A histidine lying between two cysteines, where a loop runs into a helix, is the most distinctive residue of this site. The target is an HMA domain-containing protein from Pseudomonadota, and the binder is an antibody Fv.

Target sequence: MKFHVPDMSCGHCTAAITKEIAVLDPAAKVSTDLDARTVEVTTSQTDGAVIEAIKSAGYEAAPI

Starting design: VH: QVQLVQSGAEVKKPGSSVKVSCKASGYTFTDYFYSWVRQAPGQGLEYLGIIEPDIGYTNYNEKFKGRVTITADKSTSTAYMELSSLRSEDTAVYYCARAPYGPGPGYKGLSVWGQGTMVTVSS VL: DVVMTQSPLSLPVTLGQPASISCRSSQSVVNSRGHTFLYWFQQRPGQSPRRLIYEVSNRDSGVPDRFSGSGSGTDFTLKISRVEAEDVGVYYCMQGYQDPYTFGQGTKLEIK

Computed backbone of the complex, before any changes:
Amino acid sequence: MKFHVPDMSCGHCTAAITKEIAVLDPAAKVSTDLDARTVEVTTSQTDGAVIEAIKSAGYEAAPI
Amino acid sequence: QVQLVQSGAEVKKPGSSVKVSCKASGYTFTDYFYSWVRQAPGQGLEYLGIIEPDIGYTNYNEKFKGRVTITADKSTSTAYMELSSLRSEDTAVYYCARAPYGPGPGYKGLSVWGQGTMVTVSS
Amino acid sequence: DVVMTQSPLSLPVTLGQPASISCRSSQSVVNSRGHTFLYWFQQRPGQSPRRLIYEVSNRDSGVPDRFSGSGSGTDFTLKISRVEAEDVGVYYCMQGYQDPYTFGQGTKLEIK
């Protein structure tokens, strides 16, 4: 699953987002692209749960 | 008291590596991110990278990618920075600093700094 | 990289007089929500840097109110209303918006 995260501009952002997704699912694989401002997640969790984890890190996310 | 205490000064030859430690005390180590910044003699500040110490996630300044490795040991509340393939232009004071973790986008700043570690690279 | 340009680079000031330091970013350091990731640090002689101001204008804990930050977009200012002897040192702006985080060249404040 893939999300656009418009305010993900820096390494602090990717670190915070990756940490919150790891709290949600320790087995998740997370890939970030700062140029595209996208997050790709491989997980058994729902899109909604991942969006809420990204929101817990302080960022809005939209499925793409 | 909240503090970051770094390892002592080092003198290194070109081509070698250096590993600097940064021990946190007075707070919960894993509640913060840790960044490394250096300052060449008489020069300004240069960002090297960041670690989230709980899961070990790192992000590096592209200028240093491939030469810098940042790690953390939760059991000793210590962050580390290792710089390899040292050159004379790597002579600098190396600082660790903690970055607050909390809700909100972007970088939260460097709120507490270590005392610095002088690394001298000379033949 | 976002280039942070400070002026002046050397600032001799008479005790009790105001001081002003400019910082300009080569591109916006403002996110889509209007948050501005601009920070000021003080480095006293022989010491590590200390955060003074976060997010343009917020003083850090223990920073005297004679220090103030302002600005928007790409143009920012640090002011000291009345310079004291303890204010001697180098002042750096930093952007924390976009990788890699970058600092201005520094402004050396001295008492003349």
């Amino acid at each position: 699953m893939k999300f656009h995260v418009p305010d993900m501009s820096c390494g602090h952002c990717t670190a915070a987002i990756t940490k919150e997704i790891a709290v949600l699912d320790p087995a998740a694989k997370v890939s970030t692209d700062l140029d595209a401002r996208t997050v790709e997640v491989t997980t058994s969790q729902t899109d909604g749960a991942v969006i809420e984890a990204i929101k817990s890190a302080g960022y809005e996310a939209a499925p793409i | 008291q909240v503090q970051l205490v770094q390892s002592g000064a080092e003198v290194k030859k070109p081509g070698s590596s250096v590993k600097v430690s940064c021990k946190a005390s007075g707070y919960t180590f894993t509640d913060y991110f840790y960044s490394w910044v250096r300052q060449a003699p008489g020069q300004g500040l240069e960002y090297l990278g960041i670690i989230e110490p709980d899961i070990g996630y790192t992000n590096y300044n592209e200028k240093f990618k491939g030469r810098v490795t940042i790690t953390a040991d939760k059991s000793t509340s210590t962050a580390y920075m290792e710089l390899s393939s040292l050159r004379s232009e790597d002579t600098a004071v190396y600082y660790c600093a903690r970055a607050p973790y909390g809700p909100g986008p972007g970088y939260k700043g460097l709120s507490v700094w270590g005392q610095g570690t002088m690394v001298t690279v000379s033949s | 990289d976002v280039v942070m340009t400070q002026s002046p680079l050397s600032l001799p000031v008479t005790l009790g007089q105001p001081a002003s330091i400019s910082c300009r970013s080569s591109q916006s350091v403002v996110n889509s929500r209007g948050h501005t990731f601009l920070y000021w640090f003080q480095q006293r002689p022989g010491q590590s840097p200390r955060r003074l101001i976060y997010e343009v204008s917020n003083r850090d804990s223990g920073v005297p109110d004679r220090f103030s930050g302002s600005g928007s977009g790409t143009d920012f200012t640090l002011k000291i209303s009345r310079v004291e002897a303890e204010d001697v040192g180098v002042y750096y702006c930093m952007q924390g918006y976009q990788d890699p985080y970058t600092f201005g060249q520094g402004t050396k404040l001295e008492i003349k």

All structures, and all judgments of whether binding rises, falls or holds, are computed rather than measured. Heavy- and light-chain residues carry the prefixes H: and L:, while target residues, such as that histidine, H12, carry none. Numbering is sequential along each chain. Each candidate is made from, and compared with, the best design so far, called the template.

## Candidate 1: L:N31K

L:N31 in CDR-L1 rests against D7 in a target loop. What L:N31K produces is far weaker predicted binding, and no reliable bound arrangement emerges. Although lysine could in principle pair with aspartate, its length probably does not fit where the compact asparagine sits.

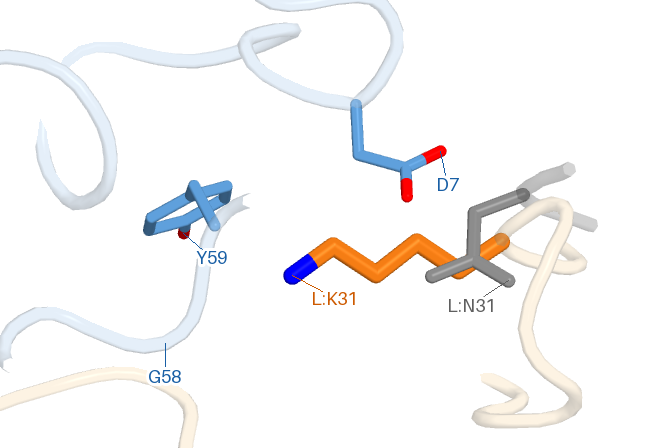
Close-up of L:N31K, with the old side chain in gray, the new one in orange, and target residues D7, G58 and Y59 in blue. Here and below, any dashes link polar atoms that lie close in one sampled model; the discussion ignores those that don't recur across predictions.

## Candidate 2: L:Q98D

The binder is changed by L:Q98D at a CDR-L3 glutamine that only grazes S9, C10 and R37. What follows for predicted binding is essentially no net effect, and the template stays. The aspartate brushes S9 alone and forms no salt bridge with R37, suggesting a peripheral position.

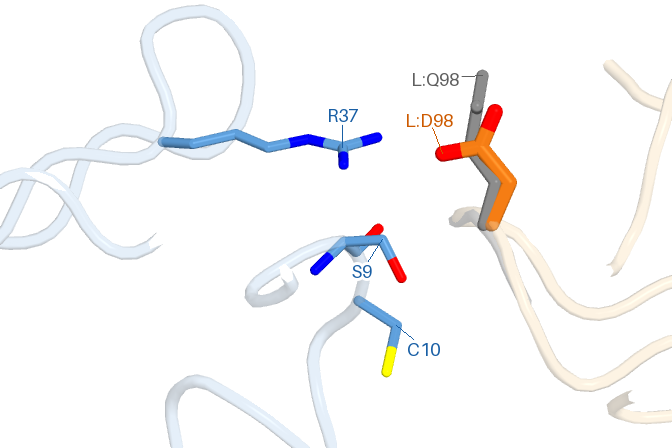
L:Q98D is shown with target residues S9, C10 and R37.

## Candidate 3: L:Y101R

L:Y101 in CDR-L3 lies against C10 and hydrogen-bonds to the H12 backbone. Modeling suggests that, upon L:Y101R, the binder loses much of its affinity. The complex cannot be modeled with confidence, likely because a flexible, charged arginine is a poor substitute for an aromatic ring against the cysteine.

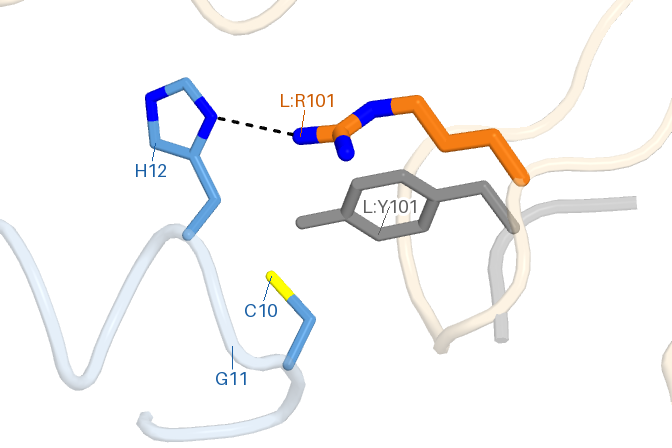
L:Y101R is shown with target residues C10, G11 and H12.

## Candidate 4: H:P100V

H:P100V replaces a CDR-H3 proline in marginal contact with H12. The candidate registers as a predicted regression from the template. Valine touches H12 just as lightly, while H:P105 loses its packing against Y59. The contacts do not clearly explain the decline, though proline may help set the shape of the loop.

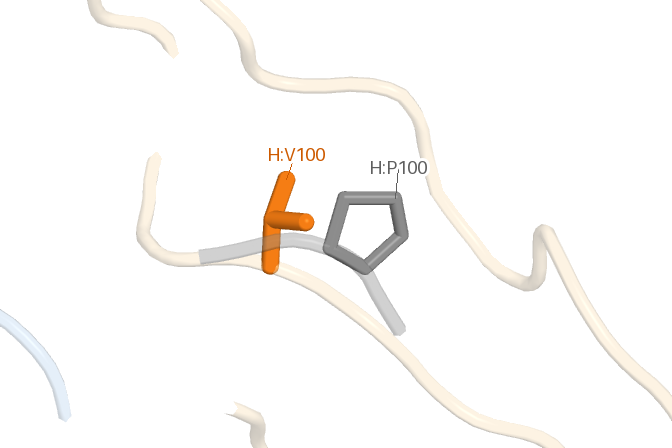
H:P100V is shown with no target residue close enough to be drawn.

## Candidate 5: H:E52N

H:E52 in CDR-H2 lies along K19 of the target helix and forms a salt bridge with it. What H:E52N produces is much weaker computed binding, with no dependable placement of the binder. Asparagine is shorter and neutral, so loss of the charge pair is a plausible contributor.

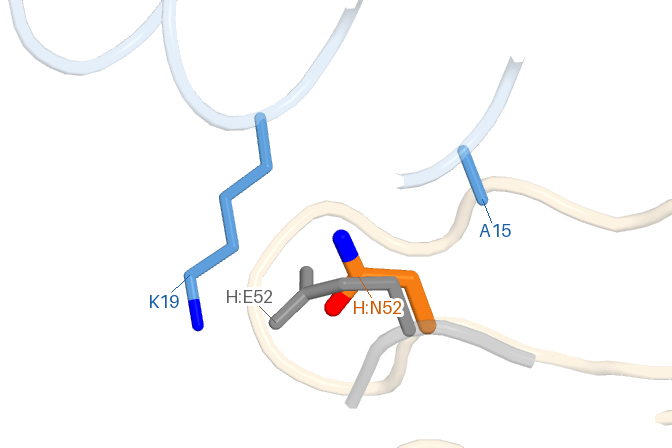
H:E52N is shown with target residues A15 and K19.

## Candidate 6: H:F33Y

The mutation H:F33Y adds a hydroxyl to the CDR-H1 ring covering H12, A15 and A16. What follows for predicted binding is impairment. Tyrosine keeps those contacts and hydrogen-bonds to the A16 backbone, and H:D54 comes against K19, but H:Y101 loses its packing with A16. The hydroxyl may crowd a largely nonpolar patch at a cost that the new bond does not repay.

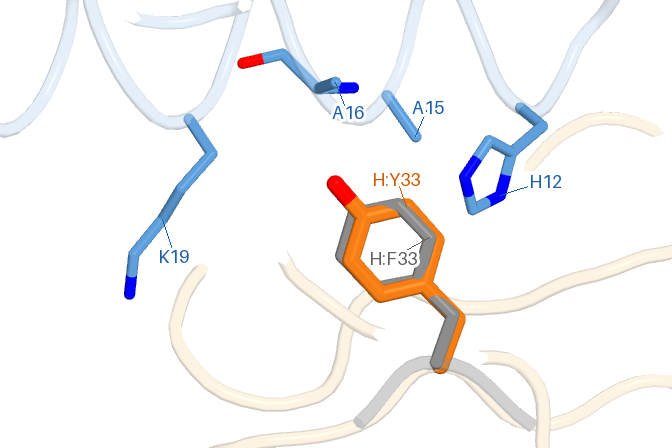
H:F33Y is shown with target residues H12, A15, A16 and K19.

## Candidate 7: H:E52D and H:K108T

H:E52D shortens the acid paired with K19, and H:K108T replaces a CDR-H3 lysine that has no persistent target contact. Modeling suggests that the binder roughly retains its affinity, and neither mutation is kept.

The aspartate preserves the salt bridge without the packing, H:D54 also pairs with K19, and H:T108 meets H12. H:I50 reaches G11, and L:Q98 bonds to R37. In exchange, the hydrogen bonds from H:T30 to K19 and from L:Y101 to H12 disappear, as does the contact of H:P105 with Y59. Gains and losses appear to balance, perhaps helped by the retained negative charge.

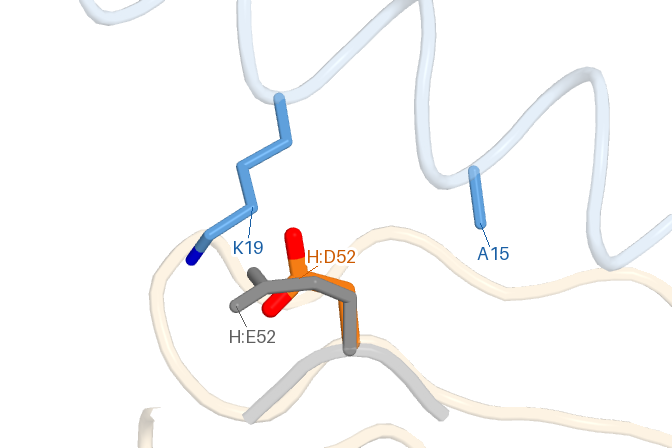
H:E52D is shown with target residues A15 and K19.

## Candidate 8: L:S32T

L:S32T alters a CDR-L1 serine that hydrogen-bonds to D7 through both backbone and side chain. The candidate registers as a predicted improvement and becomes the template. Threonine keeps both bonds and adds packing against D7, although H:P105 leaves Y59. Its extra methyl group probably makes a closer fit while leaving the hydroxyl in place.

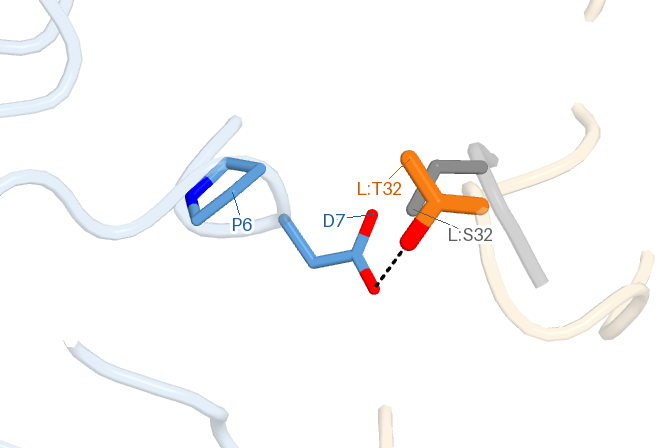
L:S32T is shown with target residues P6 and D7.

## Candidate 9: L:D99Y

L:D99 in CDR-L3 sits against C10, hydrogen-bonds to the G11 backbone, and shares a backbone-to-backbone bond with S9. What L:D99Y produces is far weaker predicted binding, and no trustworthy complex results. A small carboxylate suits the exposed backbone amides at the start of a helix, whereas tyrosine probably loses that interaction and is too bulky.

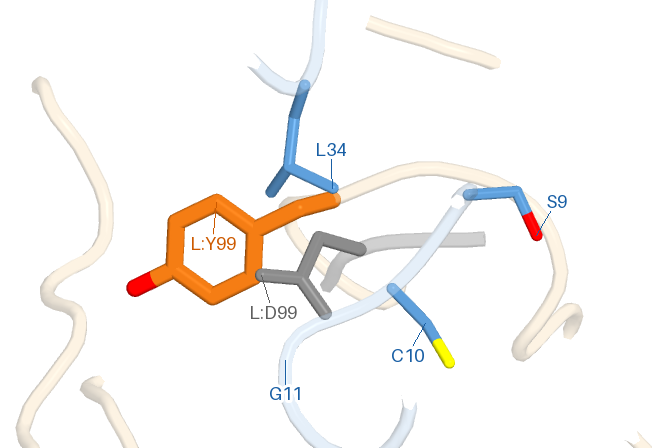
L:D99Y is shown with target residues S9, C10, G11 and L34.

## Candidate 10: L:Q98T

The binder is changed by L:Q98T, at the glutamine that skims S9, C10 and R37. What follows for computed binding is no appreciable change, so the template stands. Threonine gains a hydrogen bond to the S9 backbone, which at the interface edge may merely replace a bond to water.

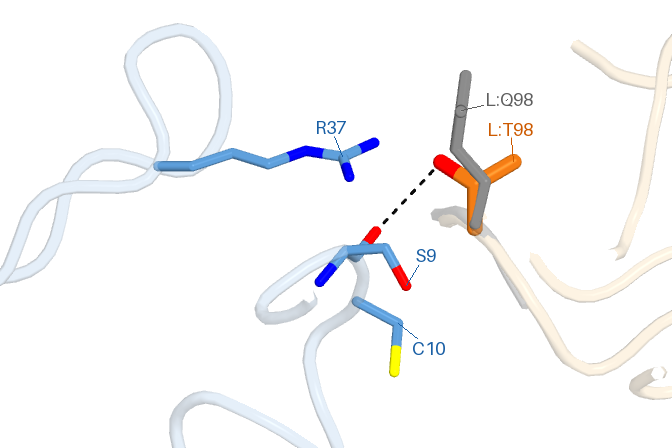
L:Q98T is shown with target residues S9, C10 and R37.

## Candidate 11: H:E52W

H:E52W puts tryptophan in place of the glutamate that packs and pairs with K19. Modeling suggests that the binder suffers a large loss of affinity, and its position on the target becomes uncertain. The indole removes the complementary charge and is probably too large for the space beside the helix.

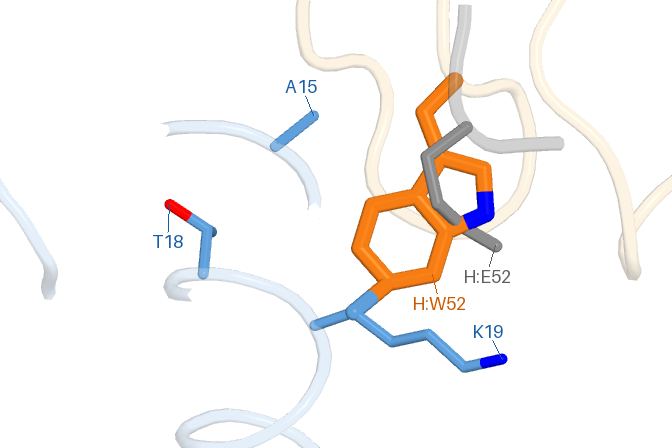
H:E52W is shown with target residues A15, T18 and K19.

## Candidate 12: H:F33M and H:G106R

H:F33M replaces the ring over H12, A15 and A16, while H:G106R replaces a CDR-H3 glycine with no stable target contact in this template. The prediction is about level with the template, and the pair is not adopted. Methionine covers the same residues, arginine finds no lasting partner, and H:D54 gains packing against K19. The mutations may each be neutral, or their effects may cancel.

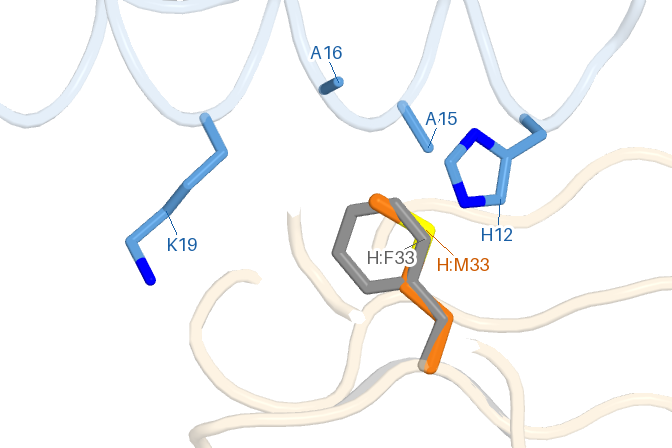
H:F33M is shown with target residues H12, A15, A16 and K19.

## Candidate 13: H:E52N and L:Y97D

H:E52N removes the acid paired with K19. L:Y97D replaces a CDR-L3 tyrosine that rests on S9, bonds to it through the backbone, and hydrogen-bonds to R37. What the pair produces is weaker predicted binding.

Asparagine touches K19 without a salt bridge, and aspartate keeps only the backbone bond to S9. New contacts of H:D54 with K19, H:P103 with A57 and H:Y107 with Y59 apparently fail to compensate. Either mutation could contribute, and the contacts leave unclear why the decline is milder than with H:E52N alone on the earlier template.

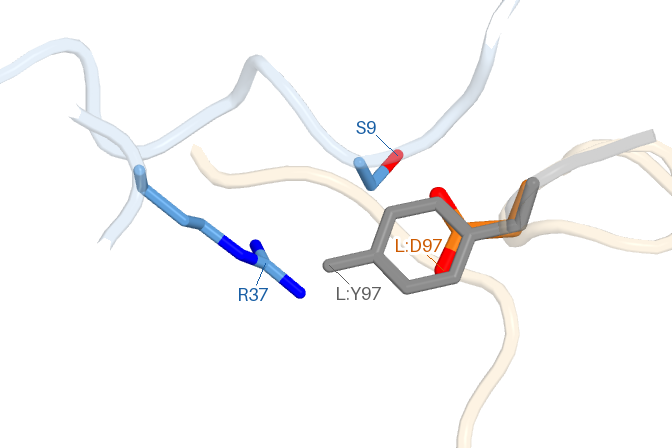
L:Y97D is shown with target residues S9 and R37.

## Candidate 14: H:F33M and H:G102T

The binder is changed by H:F33M, over H12, A15 and A16, and by H:G102T, at a CDR-H3 glycine that just reaches A57. What follows for predicted binding is enhancement, and both mutations join the template.

Methionine maintains the phenylalanine's contacts, while threonine makes no consistent contact of its own. H:D54 now settles against K19, and H:P103 against A57. Methionine may adapt better to the helix surface, and threonine may restrain the loop, but neither effect is isolated.

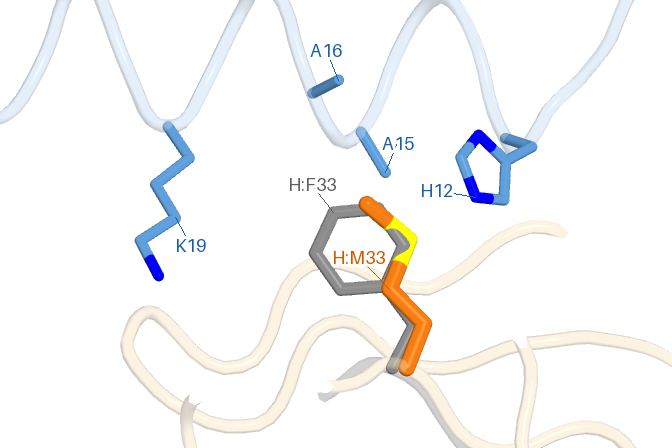
H:F33M is shown beside target residues H12, A15, A16 and K19.

## Candidate 15: H:G106R

H:G106 makes no sustained contact with the target in this template. Modeling suggests that, upon H:G106R alone, the binder loses affinity. Arginine also stays unengaged, while H:P103 parts from A57 and L:D99 loses its backbone bond with S9. The effect seems indirect, possibly because the loop needs a backbone shape that glycine adopts more easily.

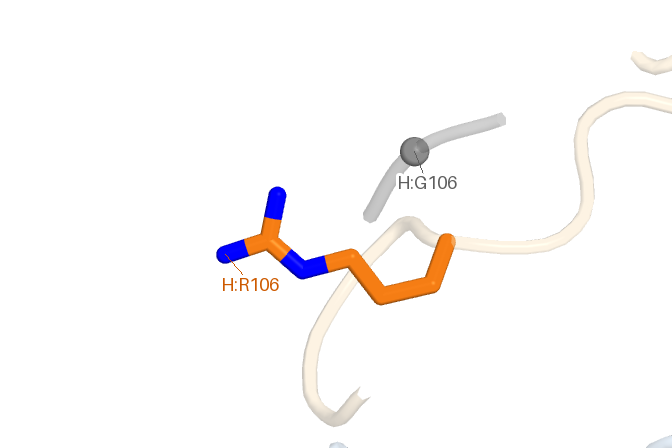
H:G106R is shown with no target residue near enough to be drawn.

## Candidate 16: H:A99I and L:D60A

H:A99I enlarges a CDR-H3 alanine that lightly touches H12, and L:D60A removes a CDR-L2 acid with no regular target contact. The candidate registers as a predicted regression from the template.

Neither new side chain engages the target. H:I50 gains contact with G11, and hydrogen bonds form from H:Y57 to T32 and from H:G104 to A57. However, the H:D54 salt bridge to K19, the H:P100 backbone bond to H12 and the H:P103 packing against A57 are lost. Isoleucine may displace CDR-H3, although its role cannot be separated from that of L:D60A.

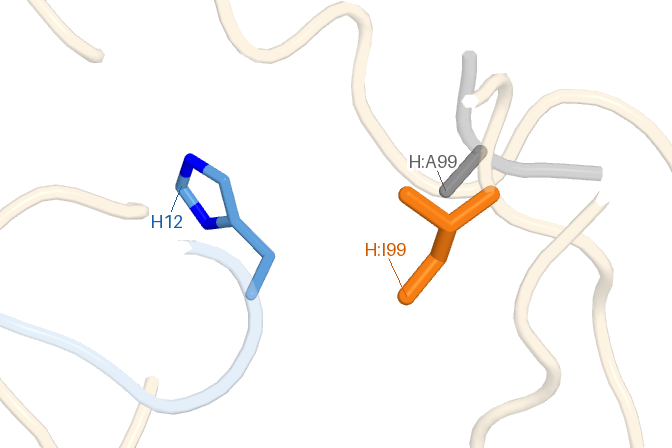
H:A99I is shown with target residue H12.

## Resulting design and target preferences

The best design is candidate 14, which carries L:S32T, H:F33M and H:G102T. It is predicted to bind far better than the starting design, with moderate confidence in the modeled interface.

Final design: VH: QVQLVQSGAEVKKPGSSVKVSCKASGYTFTDYMYSWVRQAPGQGLEYLGIIEPDIGYTNYNEKFKGRVTITADKSTSTAYMELSSLRSEDTAVYYCARAPYTPGPGYKGLSVWGQGTMVTVSS VL: DVVMTQSPLSLPVTLGQPASISCRSSQSVVNTRGHTFLYWFQQRPGQSPRRLIYEVSNRDSGVPDRFSGSGSGTDFTLKISRVEAEDVGVYYCMQGYQDPYTFGQGTKLEIK

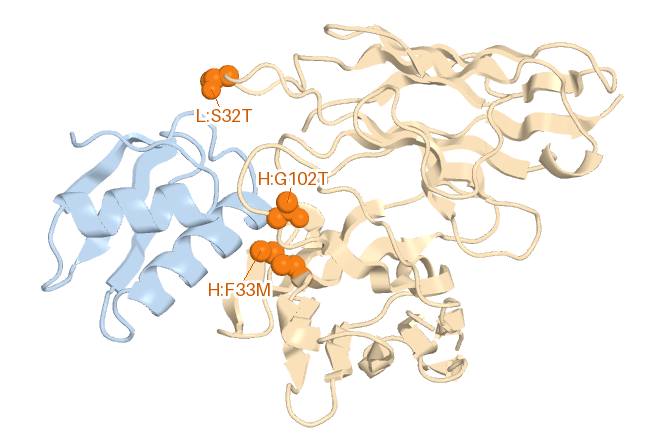
The whole final complex is shown with the target in pale blue, the binder in pale orange, and side chains that differ from the start as orange spheres.

Along the target loop and the start of the helix, the predictions favor compact polar residues at D7, namely L:N31 and L:T32. They also favor a small acid, L:D99, at the G11 backbone and an aromatic ring, L:Y101, against C10. L:Y97 spans S9 and R37, whereas L:Q98 accepts aspartate or threonine without benefit.

On the helix, the favored arrangement has a nonpolar side chain, H:M33 or H:F33, over H12, A15 and A16, and an acid, H:E52, facing K19 with support from H:D54. H:Y57 and H:Y101 add packing and hydrogen bonds to T14 and E20 respectively, although neither is tested by mutation.

The predictions disfavor long cationic replacements for L:N31 or L:Y101, bulky aromatics in place of L:D99 or H:E52, neutralizing H:E52, and adding a hydroxyl to H:F33. They also favor keeping H:P100 and H:G106, which probably matter more for the shape of CDR-H3 than for direct contact.